The target is an auxin-binding protein T92-like, from Mesangiospermae.

Target sequence: MDCQWLIFLTALLFSATTDASHCANHGVDIVRNISEEGQDSYGIPGLSHTTVAGSLMHGLKEVEVWLQTIASGAATPIHRHSCEEIFVVVKGSGTLYLASNSDQNHPGTPQAYPIFTNSTFHIPVDDVHQVWNTNEQEDLQVLVVISRPPMKLFIYDDWFMPHTAAKLKFPIFWDEKCYQTRATKDEL

Starting binder: MPEPLFTDPAQFLDILERQARYAVEDNDESADEFFAQMGARVPPDNAEVQRVYREFMAEWRAAQ

Here is the predicted structure of the unmutated complex.
């Protein structure tokens, strides 16, 4: 194998590591800088996610912590999950939509609550909610804590869809891709 | 098909124990669906994790 071939192989390996840039600090450091962590949309338009402390990469058992960014005009799905969730708004503003009575067979018309920088709120287990960046000028960024990972998530098309028709997604490990990227890197 | 994920038998057992209680016992969800979803992420060629999965599921079902 000549030197020209080795150079090409090295270039291919560097390209692969470039794709893992959002996975910096794959759980080896005790103290980590979240500014060095990338975000991943996971196919949801206008939503970006960083796992600050996760089940797979960091070994958390009872909680996970996320940093999420929601672009102007974007929203989370209308959804519920079988865990408690806490939000702290670190940047921007928007609207929380929350259906506070889940005794009906569908969520119903939600209450709307303005949210803003330094505000905090929590989502009780199985309350149907949506976080919407109704600010046309800037990103909405939230620090999120969830209980009982991996998350079990139910997604609604609208607020009047029956609970039994909501689409289940489980198990959800947001740190799954970075965990698998570390495993591939170790094989080299 | 989801990629295999659970490679550490002790970590996987801890997840199984907590999540079976949360999903099936506390929330009255389908045990068959729970085990199918978890099993899809067990590497087919990791004998120890496969054994943990099969033994936990069998013990759970026997205790019902």
């Amino acid at each position: 194998m000549d030197c020209q071939w080795l150079i090409f192989l090295t270039a291919l390996l560097f390209s692969a590591t470039t794709d893992a840039s959002h996975c910096a600090n794959h759980g080896v450091d005790i103290v980590r800088n979240i500014s060095e962590e990338g975000q991943d949309s996971y196919g949801i338009p206008g939503l970006s996610h960083t796992t600050v402390a996760g089940s797979l990469m960091h070994g958390l058992k009872e909680v996970e912590v996320w940093l999420q960014t929601i672009a102007s005009g974007a929203a989370t799905p209308i959804h519920r999950h079988s865990c408690e969730e806490i939000f702290v708004v670190v940047k921007g503003s928007g609207t929380l939509y929350l259906a506070s009575n889940s005794d009906q067979n569908h969520p119903g018309t939600p209450q709307a609550y303005p949210i803003f920088t330094n505000s905090t709120f929590h989502i009780p287990v199985d309350d149907v909610h949506q976080v919407w960046n109704t600010n046309e000028q800037e990103d909405l960024q939230v620090l999120v804590v969830i209980s009982r990972p991996p998350m079990k998530l139910f997604i609604y098309d609208d607020w009047f869809m029956p609970h039994t028709a909501a689409k289940l997604k489980f198990p959800i490990f947001w740190d799954e891709k970075c965990y698998q990227t570390r495993a591939t890197k170790d094989e080299l | 098909m989801p990629e295999p994920l659970f490679t550490d038998p002790a970590q996987f057992l801890d997840i199984l124990e907590r999540q079976a209680r949360y999903a099936v016992e506390d929330n009255d969800e389908s045990a068959d669906e729970f085990f199918a979803q978890m099993g899809a992420r067990v590497p087919p060629d990791n004998a120890e994790v496969q054994r943990v999965y099969r033994e936990f599921m069998a013990e759970w079902r026997a205790a019902q």

Every structure and binding effect described here was computed, and none was measured.

## Mutant 1: L5F

L5F seemed to leave predicted affinity about where it was. The starting binder had no reliable docked position, and in the mutant this N-terminal loop residue only grazed target Q180. With no original contacts to compare, the result said little about the position, and leucine stayed.

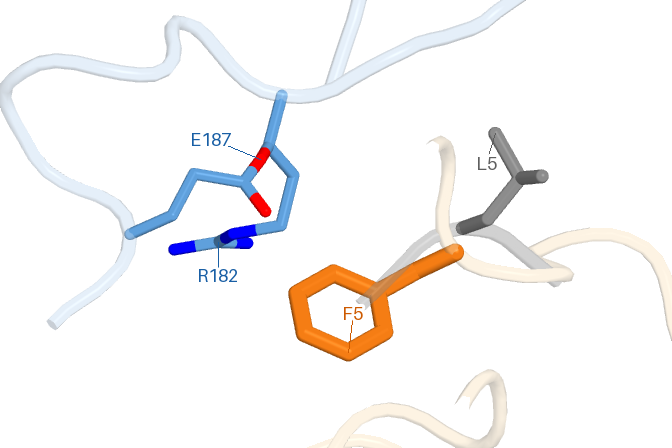
L5F near target R182 and E187, with the old binder overlaid on the new pose, the old side chain gray, the new one orange and target residues blue. These views use one predicted model apiece and draw its polar contacts as dashes; the description keeps to bonds found in a majority of the models.

## Mutant 2: S30H

Introducing S30H raised predicted affinity greatly. Where the serine design had no settled pose, H30, in the loop before helix 2, lay against F154 on a target strand. An imidazole offers an aromatic ring a flat face that serine lacks, which may have helped anchor the binder. This became the working design.

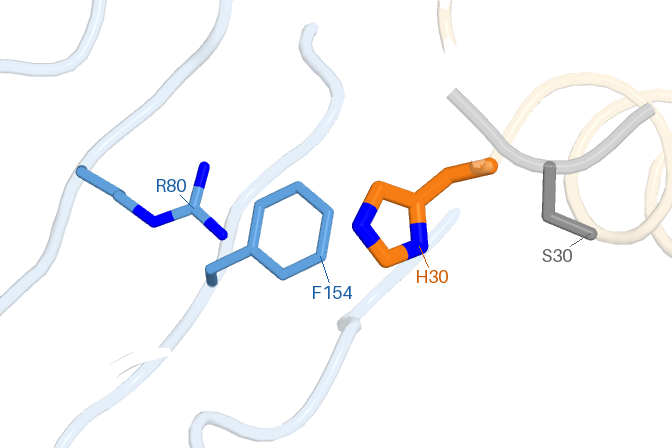
S30H with target R80 and F154, the old binder overlaid on the new pose.

## Mutant 3: L5G

The computed affinity with L5G trailed that of the working design. Leucine had nestled among target L56, F173, E176, Y179 and Q180, whereas glycine made only a backbone hydrogen bond to E176. Binder M38 also left target F173, although binder R41 picked up target P171. Emptying a largely hydrophobic niche was the likely cost, so leucine was kept.

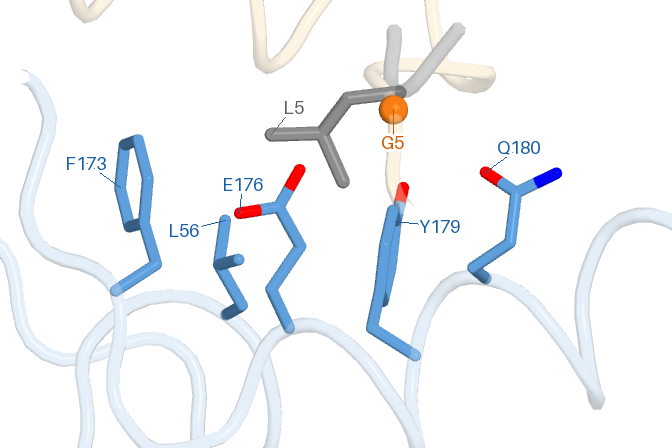
L5G with target L56, F173, E176, Y179 and Q180.

## Mutant 4: F34T

The binder with F34T was expected to bind more tightly than the working design. On helix 2, phenylalanine had touched target P150, K152 and F170; threonine kept only K152 and F170.

Helix 1 rearranged its contacts in turn. Binder I15 took up target P150, R18 hydrogen-bonded to the target's P149 backbone, and Q19 moved from target R148 and P150 to F170, while Y22 lost its hydrogen bond to target E62. I suspect the ring had crowded this spot. F34T was carried forward.

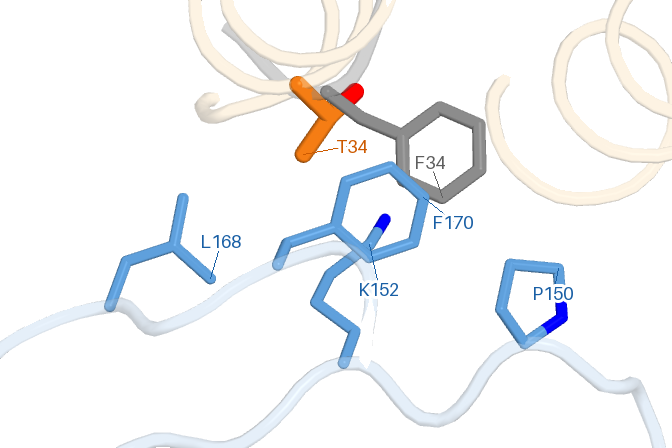
F34T with target P150, K152, L168 and F170.

## Mutant 5: E3H

E3H gave a far weaker predicted binder. The loop glutamate had sat near target E176, an apparent repulsion, and histidine instead packed against target L56 and E176. But the pose shifted, with binder P4 and L5 losing target Q180 and binder F6 losing F173. Relieving the charge clash apparently did not pay for dislodging the N-terminal segment, and E3 remained.

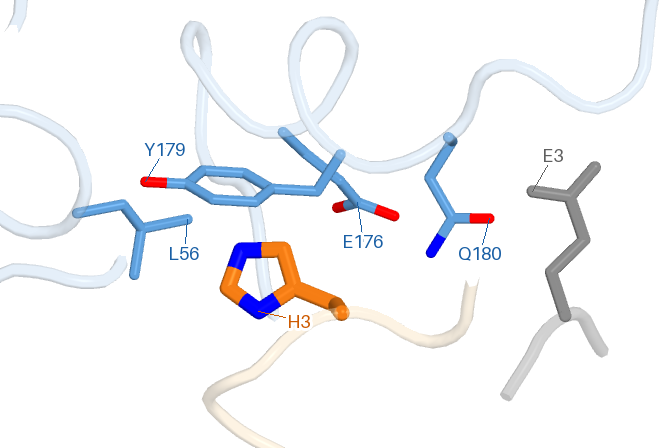
E3H with target L56, E176, Y179 and Q180, the old binder overlaid on the new pose.

## Mutant 6: Y22F/R41A

Y22F/R41A appeared to leave predicted affinity much lower, and the model no longer placed the binder with confidence. Y22 on helix 1 had rested on target R148, and R41 on helix 2 had formed a salt bridge with target E176. Losing that charge pair seems more drastic than losing a hydroxyl, but the substitutions were not tested separately. Neither was kept.

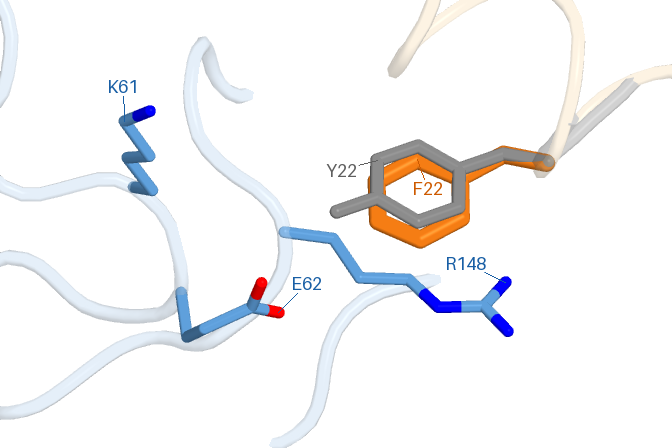
Y22F with target K61, E62 and R148, the mutant overlaid on the earlier design's pose.

## Mutant 7: T34E

Introducing T34E kept predicted affinity roughly unchanged. Glutamate preserved threonine's packing on target K152 and F170 and added a salt bridge to the lysine. Meanwhile binder I15 lost target P150, and binder Q37 lost its hydrogen bond to the F170 backbone, perhaps cancelling the gain. The position evidently tolerated either polar residue, and threonine stayed.

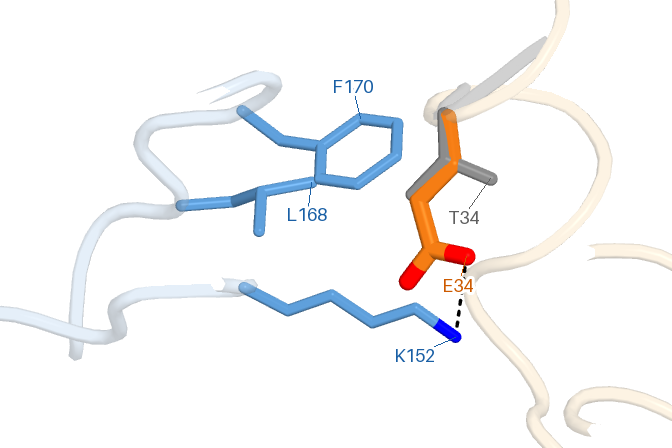
T34E with target K152, L168 and F170.

## Mutant 8: L5Y

The modelled affinity with L5Y fell far short of the working design's. Tyrosine kept target F173, E176 and Q180, reached P171 and hydrogen-bonded to E176, but gave up L56 and Y179. Taken with L5G, this suggested a niche that, in this pose, needed filling and fitted a branched aliphatic side chain better than a long, rigid ring. Leucine was retained.

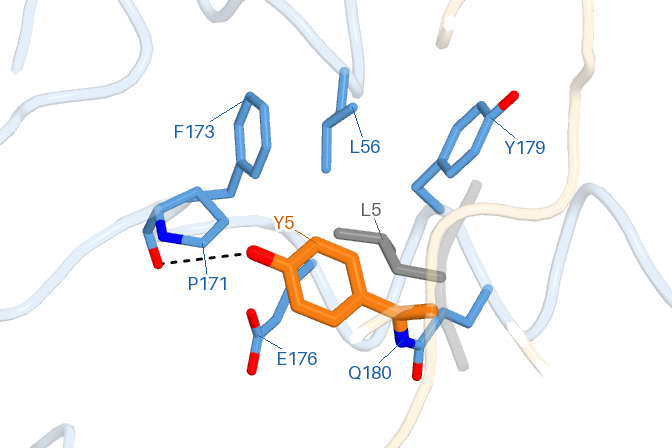
L5Y with target L56, P171, F173, E176, Y179 and Q180.

## Mutant 9: D8E

The binder with D8E was predicted to bind about as well as the working design. Both acids, in the loop just before helix 1, only brushed target Y179. The extra methylene kept the charge and found nothing new, so aspartate stayed.

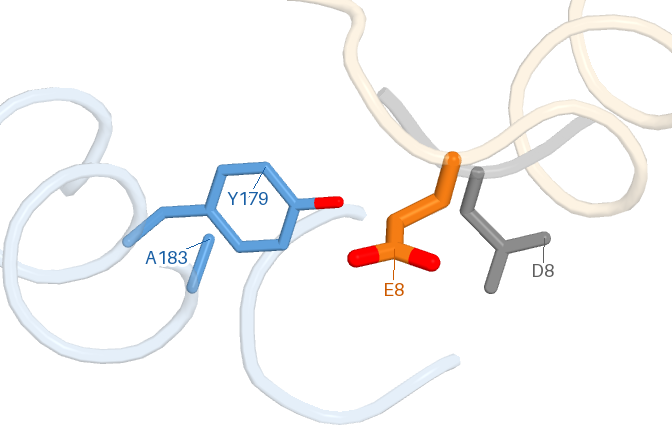
D8E with target Y179 and A183.

## Mutant 10: Q37W

Q37W made for a much weaker binder in the prediction. Glutamine on helix 2 had hydrogen-bonded to the backbone of target F170; tryptophan instead spread over F170, P171 and F173. On helix 1, I15 moved from target P150 to F173, R18 lost the P149 backbone and Q19 lost F170, although R21 and Y22 gained polar contacts with target E62. The indole probably displaced a better fit while sacrificing the backbone bond, and it was dropped.

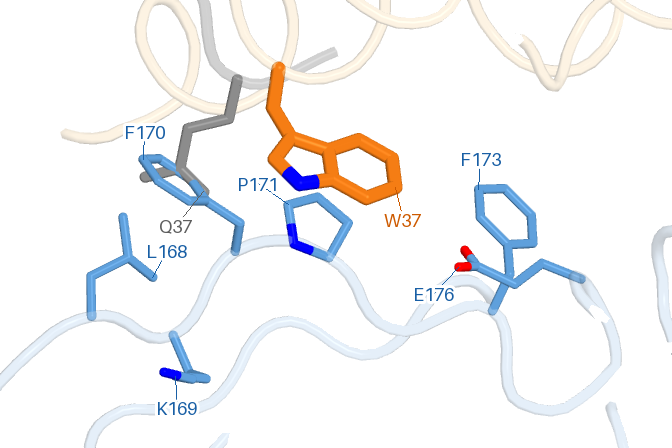
Q37W with target L168, K169, F170, P171, F173 and E176.

## Mutant 11: D8V

D8V seemed to leave computed affinity far lower. Aspartate had scarcely met target Y179, while valine packed on target T181 in a shifted pose. Binder T34 gained a hydrogen bond to target K152, but binder P4 lost Q180, and L5 and F6 both lost F173. Since glutamate was tolerated, a polar or acidic residue here may help keep the loop seated. The working design stood.

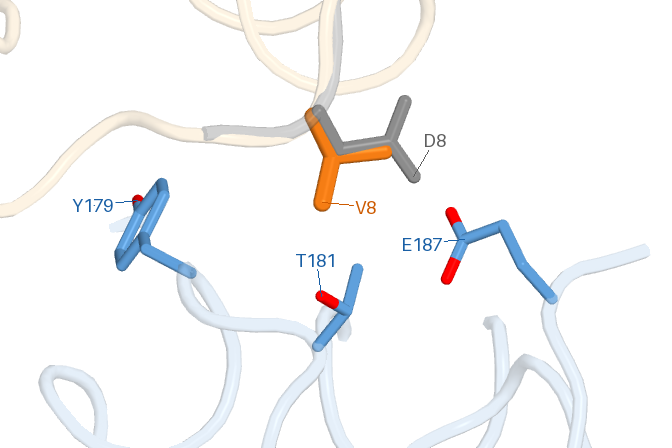
D8V with target Y179, T181 and E187, the old binder overlaid on the new pose.

## Mutant 12: Q19E

Introducing Q19E lowered predicted affinity. This helix 1 residue kept its packing on target F170 and gained a salt bridge to target K152. Binder R21 and Y22 also engaged target E62, while I15 lost P150. These contacts do not readily explain the decline, though stripping water from a carboxylate beside an aromatic ring may cost more than the bridge returns. Glutamine was kept.

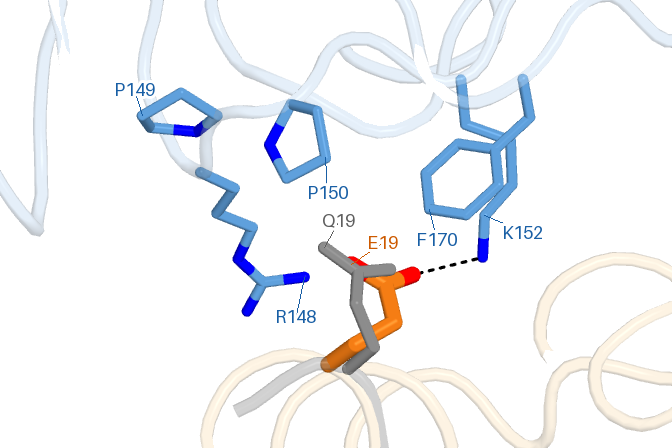
Q19E with target R148, P149, P150, K152 and F170.

## Mutant 13: D14T

The predicted affinity with D14T was below that of the working design. Aspartate on helix 1 had formed a salt bridge with target K61, which threonine hardly reached. Binder R18, R21 and Y22 turned to target E62, while I15 and R18 lost their hold on P150 and P149. Removing the negative charge beside the lysine plausibly contributed, and aspartate remained.

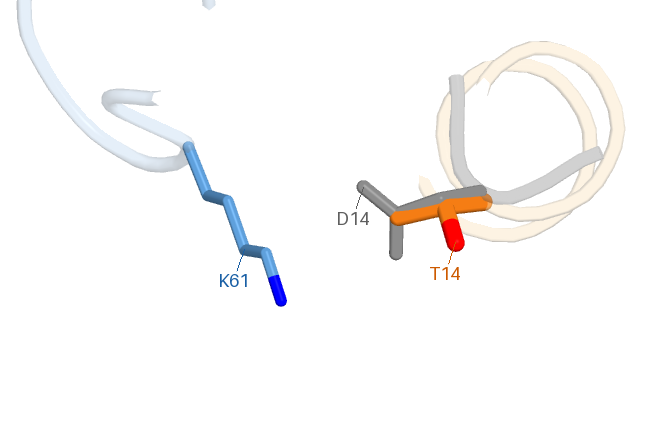
D14T with target K61.

## Mutant 14: D14E/E59R

The binder with D14E/E59R was expected to bind about as tightly as the working design. E14 packed against target K61 in place of the salt bridge, and position 59, on helix 3, had no lasting target contact before or after. An acid near K61 may suffice without a precise bridge, though E59R could have masked an effect. Neither substitution was adopted.

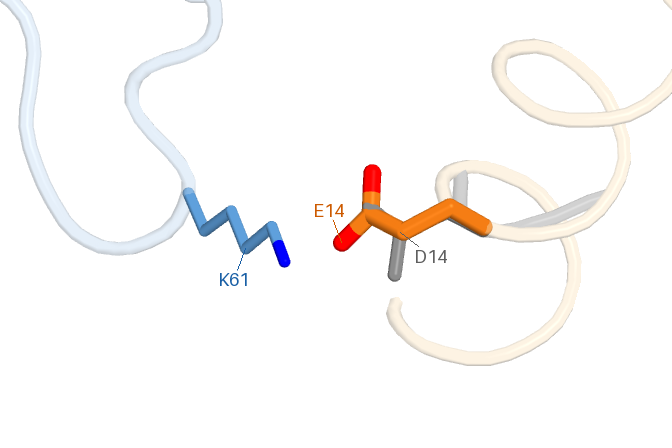
D14E with target K61.

## Mutant 15: Y22W/N27G

Y22W/N27G gave a stronger predicted binder. Tyrosine had lain against target R148, and tryptophan extended that contact to P149. Binder Q19 gained target P150, while R18 lost its bond to the P149 backbone. Loop position 27 stayed clear of the target with either residue. A broad indole suits arginine and proline surfaces, but glycine could also have eased the loop's turn, so the credit cannot be divided. Both were carried forward.

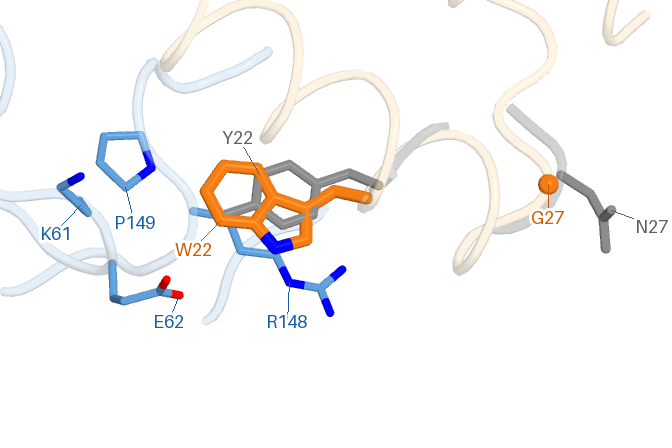
Y22W/N27G with target K61, E62, R148 and P149.

## What the target wants

The best design overall was Y22W/N27G/S30H/F34T, with a confidently modelled interface and predicted binding far above the start.

Final binder: MPEPLFTDPAQFLDILERQARWAVEDGDEHADETFAQMGARVPPDNAEVQRVYREFMAEWRAAQ

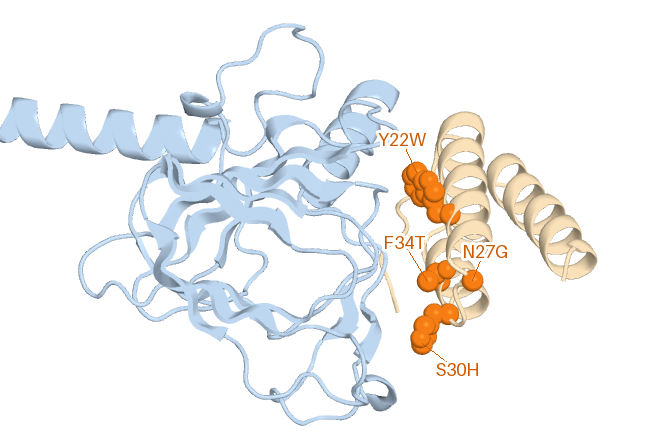
The final complex, with the target pale blue, the binder pale orange and side chains that differ from the start as orange spheres.

The predictions favored leucine at binder position 5, filling the niche around target L56, F173 and Y179. Beside it, binder F6 covered F173, the P4 backbone held Q180, and Q11 hydrogen-bonded to Y179 and the L56 backbone. Further along, they favored histidine at 30 against target F154, a modest polar residue at 34 against K152 and F170, and neutral glutamines at 19 and 37, which ended up bonded to the target backbone at P149 and F170. Tryptophan at 22, over target R148 and P149, was favored together with glycine at 27.

Complementary charges accompanied this packing: binder D14 with target K61, R21 with E62, E25 and D26 with R148, D28 with K152, and R41 with E176. Of these binder residues, only D14 was substituted alone, and an acid seemed preferable there.

The predictions argued against glycine or tyrosine at 5, bulky aromatics at 34 or 37, glutamate at 19, Y22F combined with R41A, and substitutions such as E3H and D8V that unseated the N-terminal loop. An added salt bridge or more hydrophobic contact did not in itself improve predicted binding.